Mutating a nanobody against an insect protein kinase

The starting design is a nanobody that lies across a largely helical patch of its target, a protein annotated as a serine/threonine kinase from Neoptera. The sequence shown may be just one domain.

Target: MKIFIVALALIALAAAKPQDDKYTTKYDSVDIDEILKSERLFKNYYACLMDTGACTPDVNELKRVLPEALENNCAKCSEKQQNDSTKTIKFLTENKPEEWKALKAKYDPDNKYVEKYVADADKEGIKL

Starting nanobody: QVQLQESGGGLVQPGGSLRLSCAASGLTSKYYSIGWFRQAPGKEREFVAMIFLVGDFTDYADSVKGRFTISRDNGKNTVYLQMDSLKPEDTAVYYCAASYGFFDSDTATDEIDSWGQGTQVTVSS

Here is the predicted structure of the unmutated complex.
């Protein structure tokens, strides 16, 4: 009886491998508020996303996972990553409309994800 | 207020080496870069190298890649530019620069937050 409980706990730990269930949290210490409020740091990150400027390791990881995260509604994102994504999209739509338009054209050229998520965005007060 | 103090300039023969230092004080955020621009006689000030203090991300002008190395002292706010295989075309006044975010060869000089006084590097036989 007791041996099975220990074995199940060990199996559950092995089965919960983070790279299959969640994206890395290595960069979750990033302060999104500081990035969004700084014109130069925002421009640095934006240029990387548009392939027109240098990339830090955290933005390279974002670029690597972004297509899958768009497809699955950030299902593998940490809670911080989900919150930062919502905050970032709200900031872009409210404060950086031309940059938002360019990012949509690059990462959602067919409006597939805008159409998929518009109802959820409306609940957050975000006009995609 | 960010303040920058350079040292290490001088006269050196072609093929020689120099190490510039930049001591920074007054940094108010971890999201600063420190780096180097240079200005040759009759030319615009141009980007040389940069280190972004978060994660030690570095960038170099194409003209110095493989010859120059930027680094920083872990225990101090001092950035170094090791310049090897120096050429006469490296002759310039070298300015330490600091800015919020990171900068590169496309960054206009008026976008840089703080400058040092400059140090002369002369590569001549």
């Amino acid at each position: 009886m007791k041996i099975f409980i220990v074995a199940l706990a060990l199996i559950a730990l092995a089965a919960a491998k983070p790279q299959d269930d969640k994206y890395t949290t290595k960069y979750d210490s990033v302060d999104i508020d500081e990035i969004l409020k700084s014109e130069r740091l925002f421009k640095n990150y934006y240029a990387c996303l548009m392939d027109t400027g240098a990339c830090t390791p955290d933005v390279n990881e974002l670029k690597r996972v972004l297509p899958e995260a768009l497809e699955n509604n950030c299902a593998k994102c940490s809670e911080k990553q989900q919150n930062d994504s919502t905050k970032t999209i709200k900031f872009l739509t409210e404060n950086k409309p031309e940059e938002w338009k360019a990012l949509k054209a690059k990462y959602d050229p067919d409006n597939k994800y805008v159409e998929k998520y518009v109802a959820d965005a409306d609940k957050e007060g975000i006009k995609l | 207020q960010v303040q920058l103090q350079e040292s290490g300039g001088g006269l050196v023969q072609p093929g020689g080496s120099l190490r510039l230092s930049c001591a920074a004080s007054g940094l108010t955020s971890k999201y600063y870069s420190i780096g180097w621009f240079r200005q040759a006689p009759g030319k615009e000030r141009e980007f040389v190298a940069m280190i972004f203090l978060v994660g030690d991300f570095t960038d170099y002008a194409d003209s110095v890649k493989g010859r120059f190395t930027i680094s920083r002292d872990n225990g101090k706010n001092t950035v170094y530019l090791q310049m090897d295989s120096l050429k006469p075309e490296d002759t310039a006044v070298y300015y330490c620069a600091a800015s919020y975010g990171f900068f590169d060869s496309d960054t206009a000089t008026d976008e840089i937050d703080s400058w040092g006084q400059g140090t002369q590097v002369t590569v001549s036989s």

Every structure and effect described here comes from a computer prediction, not an experiment. Numbering runs sequentially along each chain rather than following an antibody scheme, and all mutations are in the binder.

The binder's CDR1 meets the target's D31, E34 and L41 through S29 and Y31. In CDR2, F52 and F57 rest against the target's L41, A54 and T56. CDR3 lays Y100 and F102 along the target's surface, while S99 and E111 hold the target's R40. Each mutant is built from the current lead, initially this design, and compared with it.

1. Q: Binder S29 and Y100 hydrogen-bond to target E34, Y100 also covers target S38 and L41, F57 touches target A54, and F102 lies against target N44, A54 and T56. Would S29→H, F57→T, Y100→D and F102→S hurt the binder's grip? A: Yes, predicted binding weakens greatly, and no reliable pose emerges. Stripping away the rings probably removes too much contact surface, and the aspartate may repel target E34.

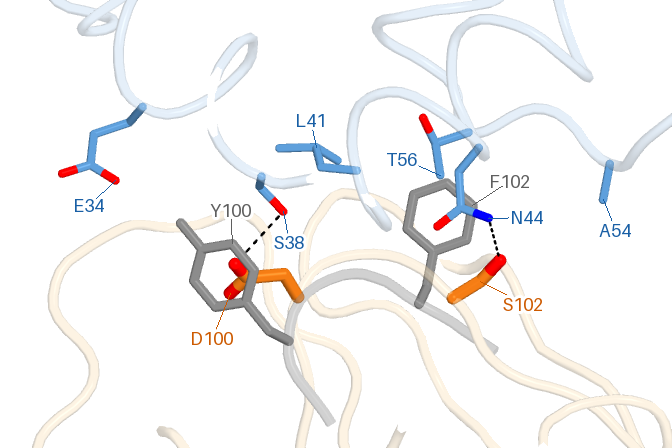
Y100→D and F102→S near target E34, S38, L41, N44, A54 and T56, with old side chains gray, new ones orange and target residues blue. In every panel, a dashed line is a polar contact in that particular model; the text goes by what most predictions agree on, which may be fewer bonds.

2. Q: Binder F102 lies against target N44, A54 and T56, and E111 forms a salt bridge with target R40. Should a mutant with F102→W and E111→I bind worse? A: No, it should bind about the same, so the lead stays. The tryptophan trades target A54 for Y45 and adds a backbone hydrogen bond to target R40, which the isoleucine only grazes. These gains may offset the lost salt bridge.

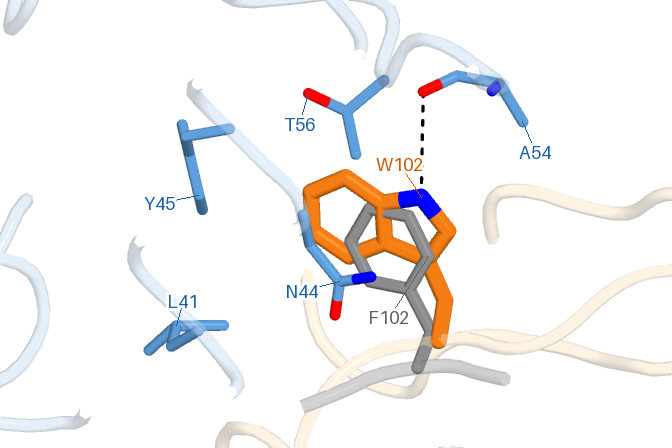
F102→W among target L41, N44, Y45, A54 and T56.

3. Q: Binder F57 and F102 both touch target A54, with F102 extending to target N44 and T56. Is binding lost with F57→W and F102→N? A: Yes, computed binding declines steeply, leaving no trustworthy placement. Asparagine may be too small and polar to replace the ring, or tryptophan too bulky for position 57.

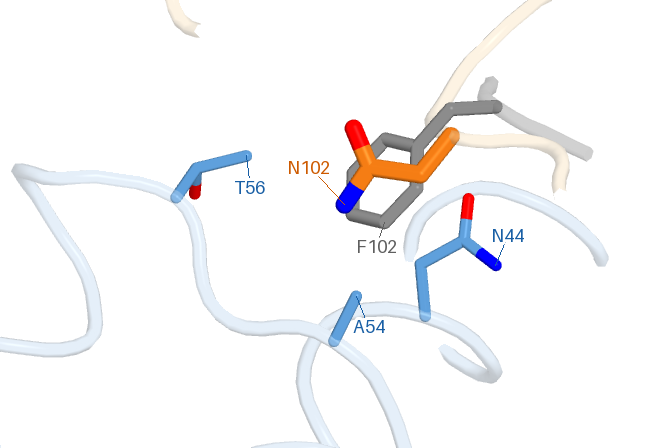
F102→N beside target N44, A54 and T56.

4. Q: Binder S29 bonds to target E34, and F102 covers target N44, A54 and T56. After S29→G and F102→G, does the binder bind more or less avidly? A: Far less avidly, the prediction suggests, and its position becomes uncertain. Glycine offers neither a hydroxyl nor a greasy surface, and it may loosen both loops.

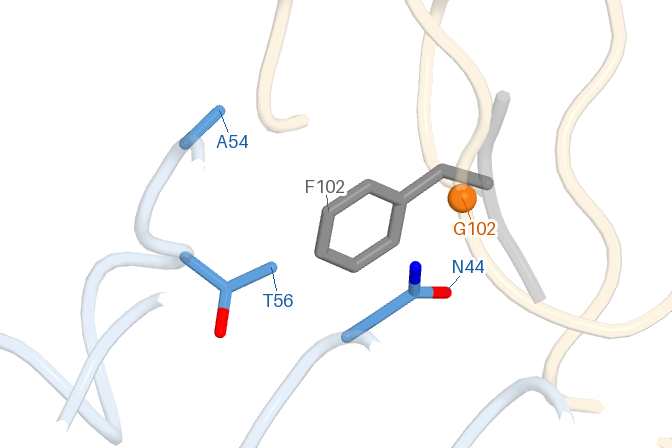
F102→G facing target N44, A54 and T56.

5. Q: Binder F52 leans on target L41 and T56, while T107 just brushes target R40. Would F52→L and T107→D weaken the grip? A: No, predicted binding holds steady, and the lead is unchanged. The leucine makes only faint contact with target T56, as does the aspartate with target K43. The ring at 52 seems dispensable here, unless the added charge compensates.

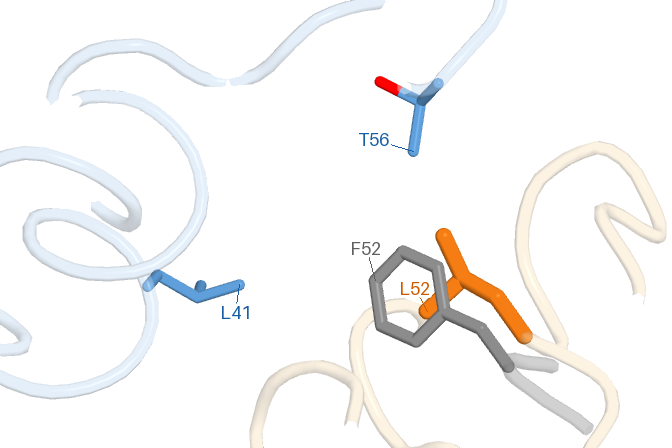
F52→L next to target L41 and T56.

6. Q: Binder S29 bonds to target E34, and G101 sits in light contact with target R40, L41 and N44. Should S29→N with G101→L bind worse than the current lead? A: Yes, it is expected to bind worse, with no dependable pose. Position 101 may lack room for a side chain so near the target helix, though the change at 29 could also matter.

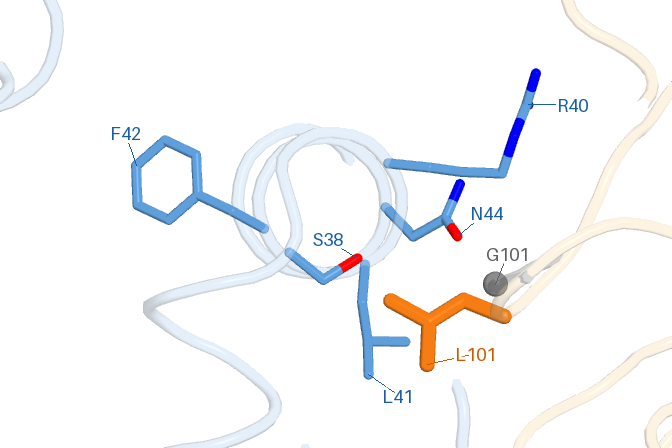
G101→L near target S38, R40, L41, F42 and N44, with the mutant laid onto the earlier design's pose.

7. Q: Binder G55 has no lasting target contact, and F102 rests on target N44, A54 and T56. Is binding lost with G55→V and F102→M? A: No, the model shows a gain, and this becomes the current lead. The valine meets target T56 and P57, and binder F57 now also reaches target C55 and P57. The methionine keeps target N44 and T56 and adds a backbone hydrogen bond to target R40. Broader nonpolar contact with the target loop plausibly outweighs losing the bond from binder S29 to target E34.

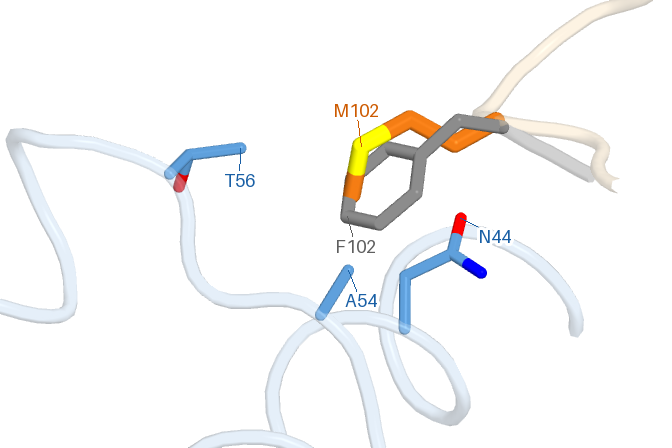
F102→M alongside target N44, A54 and T56.

8. Q: Binder Y31 touches target D31, E34, I35 and L41, and F57 spans target A54 to P57. Binder Y100 bonds to target E34, and G101 skims target R40, L41 and N44. After Y31→V, F57→W, Y100→F and G101→Y, is binding more or less avid? A: Much less avid, as modelled, with no convincing arrangement of the pair. Lost coverage at 31 and crowding at 57 or 101 are all possible causes.

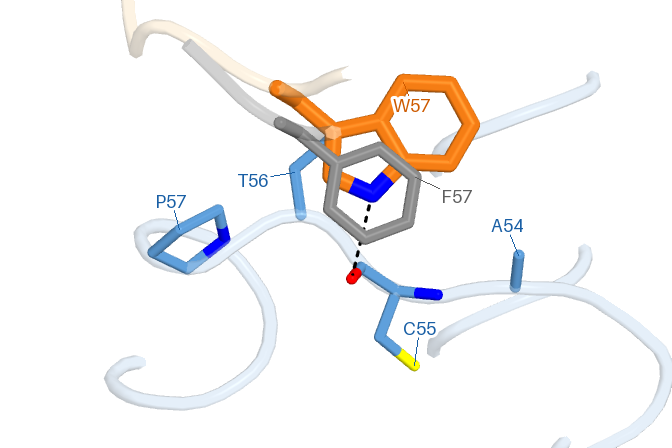
F57→W by target A54, C55, T56 and P57.

9. Q: Binder F57 lies along target A54 to P57, while Y100 bonds to target E34 and R40 and covers target S38 and L41. Would F57→Y and Y100→F hurt the grip? A: Yes, predicted binding weakens, so the lead stays. The new phenylalanine retains only target S38, the tyrosine loses target C55, and binder V55 slips off target P57. The loops seem to sit less snugly in this mutant.

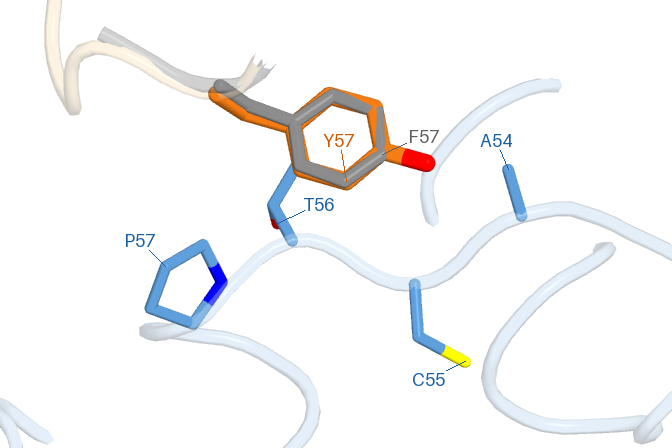
F57→Y against target A54, C55, T56 and P57.

10. Q: Binder F52, V55 and F57 together cover target L41 and the loop from A54 to P57, and G101 lies close to target R40, L41 and N44. Should F52→R, V55→T, F57→D and G101→A bind worse? A: Yes, far worse by prediction, and the binder finds no settled position. Charged and polar groups probably suit this largely nonpolar patch poorly, since burying them means giving up water.

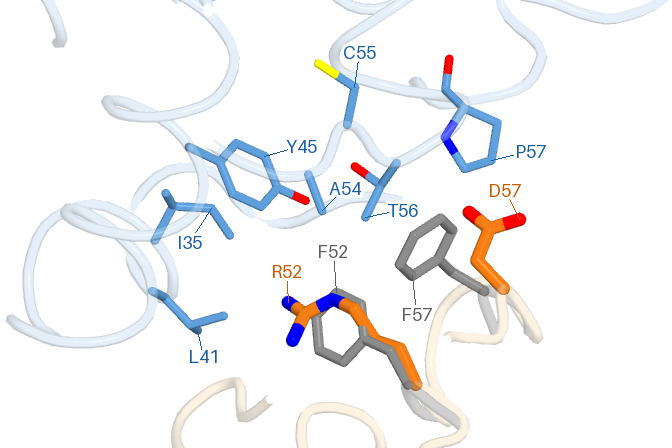
F57→D and F52→R near target L41, Y45 and A54 to P57, with the mutant laid onto the earlier design's pose.

11. Q: Binder V54 makes no regular target contact, F57 covers target A54 to P57, Y100 engages target E34, S38, R40 and L41, and E111 has a backbone hydrogen bond with target R40. Is binding lost with V54→A, F57→Y, Y100→F and E111→D? A: No, computed binding rises sharply, making this the current lead. The phenylalanine nestles against target E34, S38 and L41, the tyrosine touches target T56 and P57, and both 100 and 111 keep their backbone bonds to target R40. Binder S29 regains target E34, and binder K30 bonds to target S29. The same aromatic swaps fared worse in mutant 9, so V54→A, E111→D or both appear to make the difference. Neither adds a contact of its own, so the effect may come through loop shape.

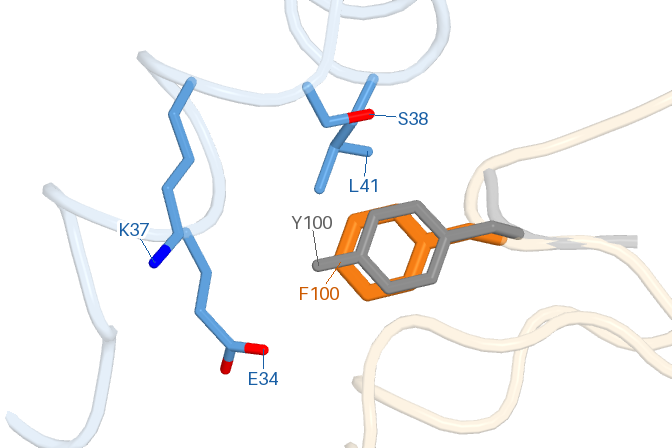
Y100→F amid target E34, K37, S38 and L41.

12. Q: Binder S29 bonds to target E34, Y57 rests on target T56 and P57, and S99 and T107 graze target R40. After S29→T, Y57→L, S99→N and T107→V, does the binder bind more or less avidly? A: Far less avidly, according to the model, which yields no credible pose. Losing the flat ring at 57 may contribute, but no single mutation can be blamed.

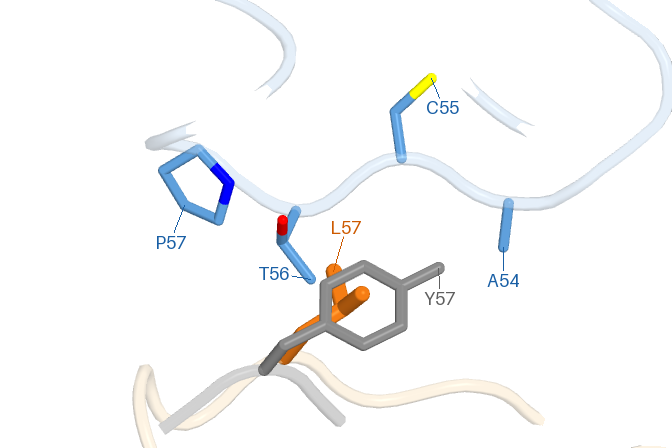
Y57→L beside target A54, C55, T56 and P57.

13. Q: Binder S99 and F103 each make only glancing contact with target R40. Would S99→L and F103→R hurt the grip? A: No, they are predicted to improve it, and this mutant takes over as the current lead. The leucine presses against target R40, while the new arginine makes no lasting contact. Binder D111 exchanges its backbone bond for a salt bridge with target R40, though binder F100 loses target E34. An arginine has a greasy stem and a charged tip, so pairing leucine with aspartate plausibly serves both parts of target R40.

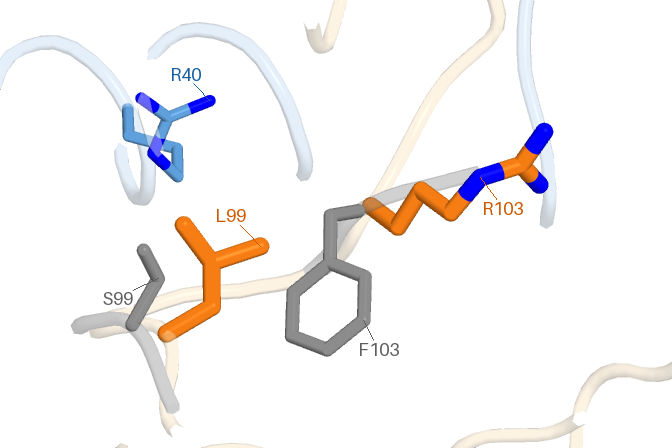
S99→L and F103→R around target R40.

14. Q: Binder Y31 covers target D31, E34, I35 and L41, Y57 touches target T56, L99 leans on target R40, and F100 lies over target S38 and L41. Should Y31→D, Y57→D, L99→H and F100→I bind worse? A: Yes, the mutant is expected to bind far worse, and its pose shifts. The aspartate at 31 loses target I35 and L41, and the one at 57 hardly reaches the target. The histidine hydrogen-bonds to target R40 and the isoleucine keeps target L41, but binder S29 and K30 lose their hydrogen bonds. Less aromatic surface, plus an acid beside target D31 and E34, probably explains the drop.

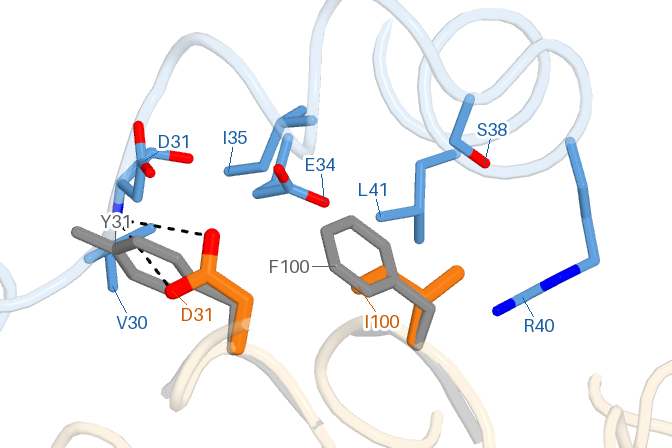
Y31→D and F100→I near target V30, D31, E34, I35, S38, R40 and L41, with the old binder laid onto the new pose.

15. Q: Binder Y31 bonds to the backbone of target D31 and covers target E34, I35 and L41, while L99 rests against target R40. Is binding lost with Y31→H and L99→M? A: Yes, predicted binding falls a long way. The histidine touches the same residues but bonds to target E34 instead of D31, and the methionine still meets target R40. Binder K30 loses its bond to the backbone of target S29. These modest differences do not readily explain so large a decline.

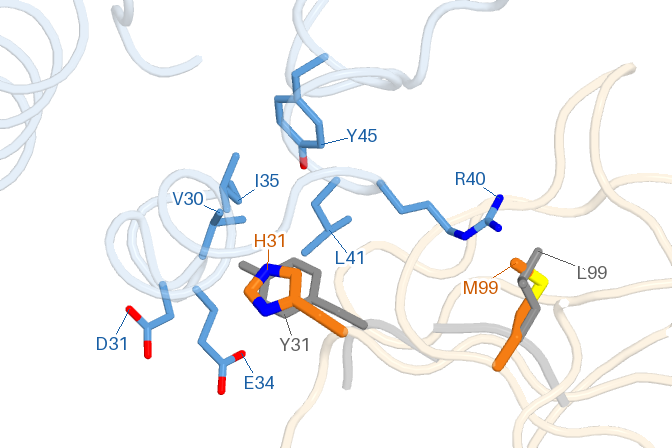
Y31→H and L99→M near target V30, D31, E34, I35, R40, L41 and Y45.

The best design overall is mutant 13, predicted to bind far better than the start, with a confidently modelled interface. It carries V54→A, G55→V, F57→Y, S99→L, Y100→F, F102→M, F103→R and E111→D.

Final nanobody: QVQLQESGGGLVQPGGSLRLSCAASGLTSKYYSIGWFRQAPGKEREFVAMIFLAVDYTDYADSVKGRFTISRDNGKNTVYLQMDSLKPEDTAVYYCAALFGMRDSDTATDDIDSWGQGTQVTVSS

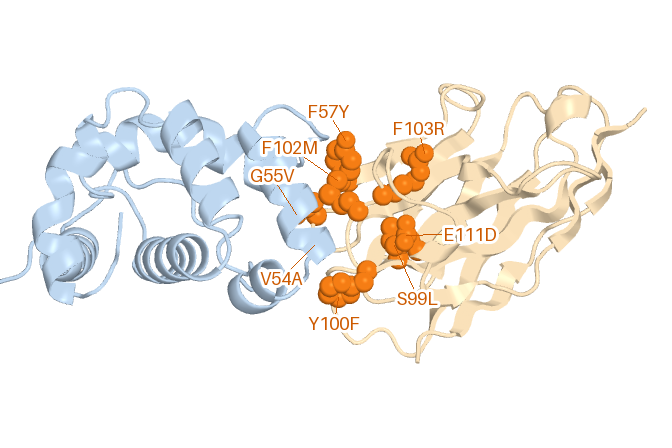
The whole final complex, with the target pale blue, the binder pale orange and side chains that differ from the start as orange spheres.

The predictions favor a nonpolar center with polar contacts around it. On the binder, that means tyrosine at 31 and a ring at 100 over target L41, a large hydrophobic residue at 102 against target N44 and T56, and valine at 55 with phenylalanine or tyrosine at 57 along the target's T56 loop. Target R40 suits leucine at 99 paired with aspartate at 111, and alanine at 54 may help indirectly. Around the edge, binder S29 and K30 hydrogen-bond to target E34 and S29, respectively, while binder D104 and D106 form salt bridges with target K43.

The predictions disfavor small or polar residues at 102, tryptophan or nonaromatic residues at 57, and replacing binder S29, Y31 or G101. Every mutant combines mutations, so these preferences are patterns rather than isolated effects.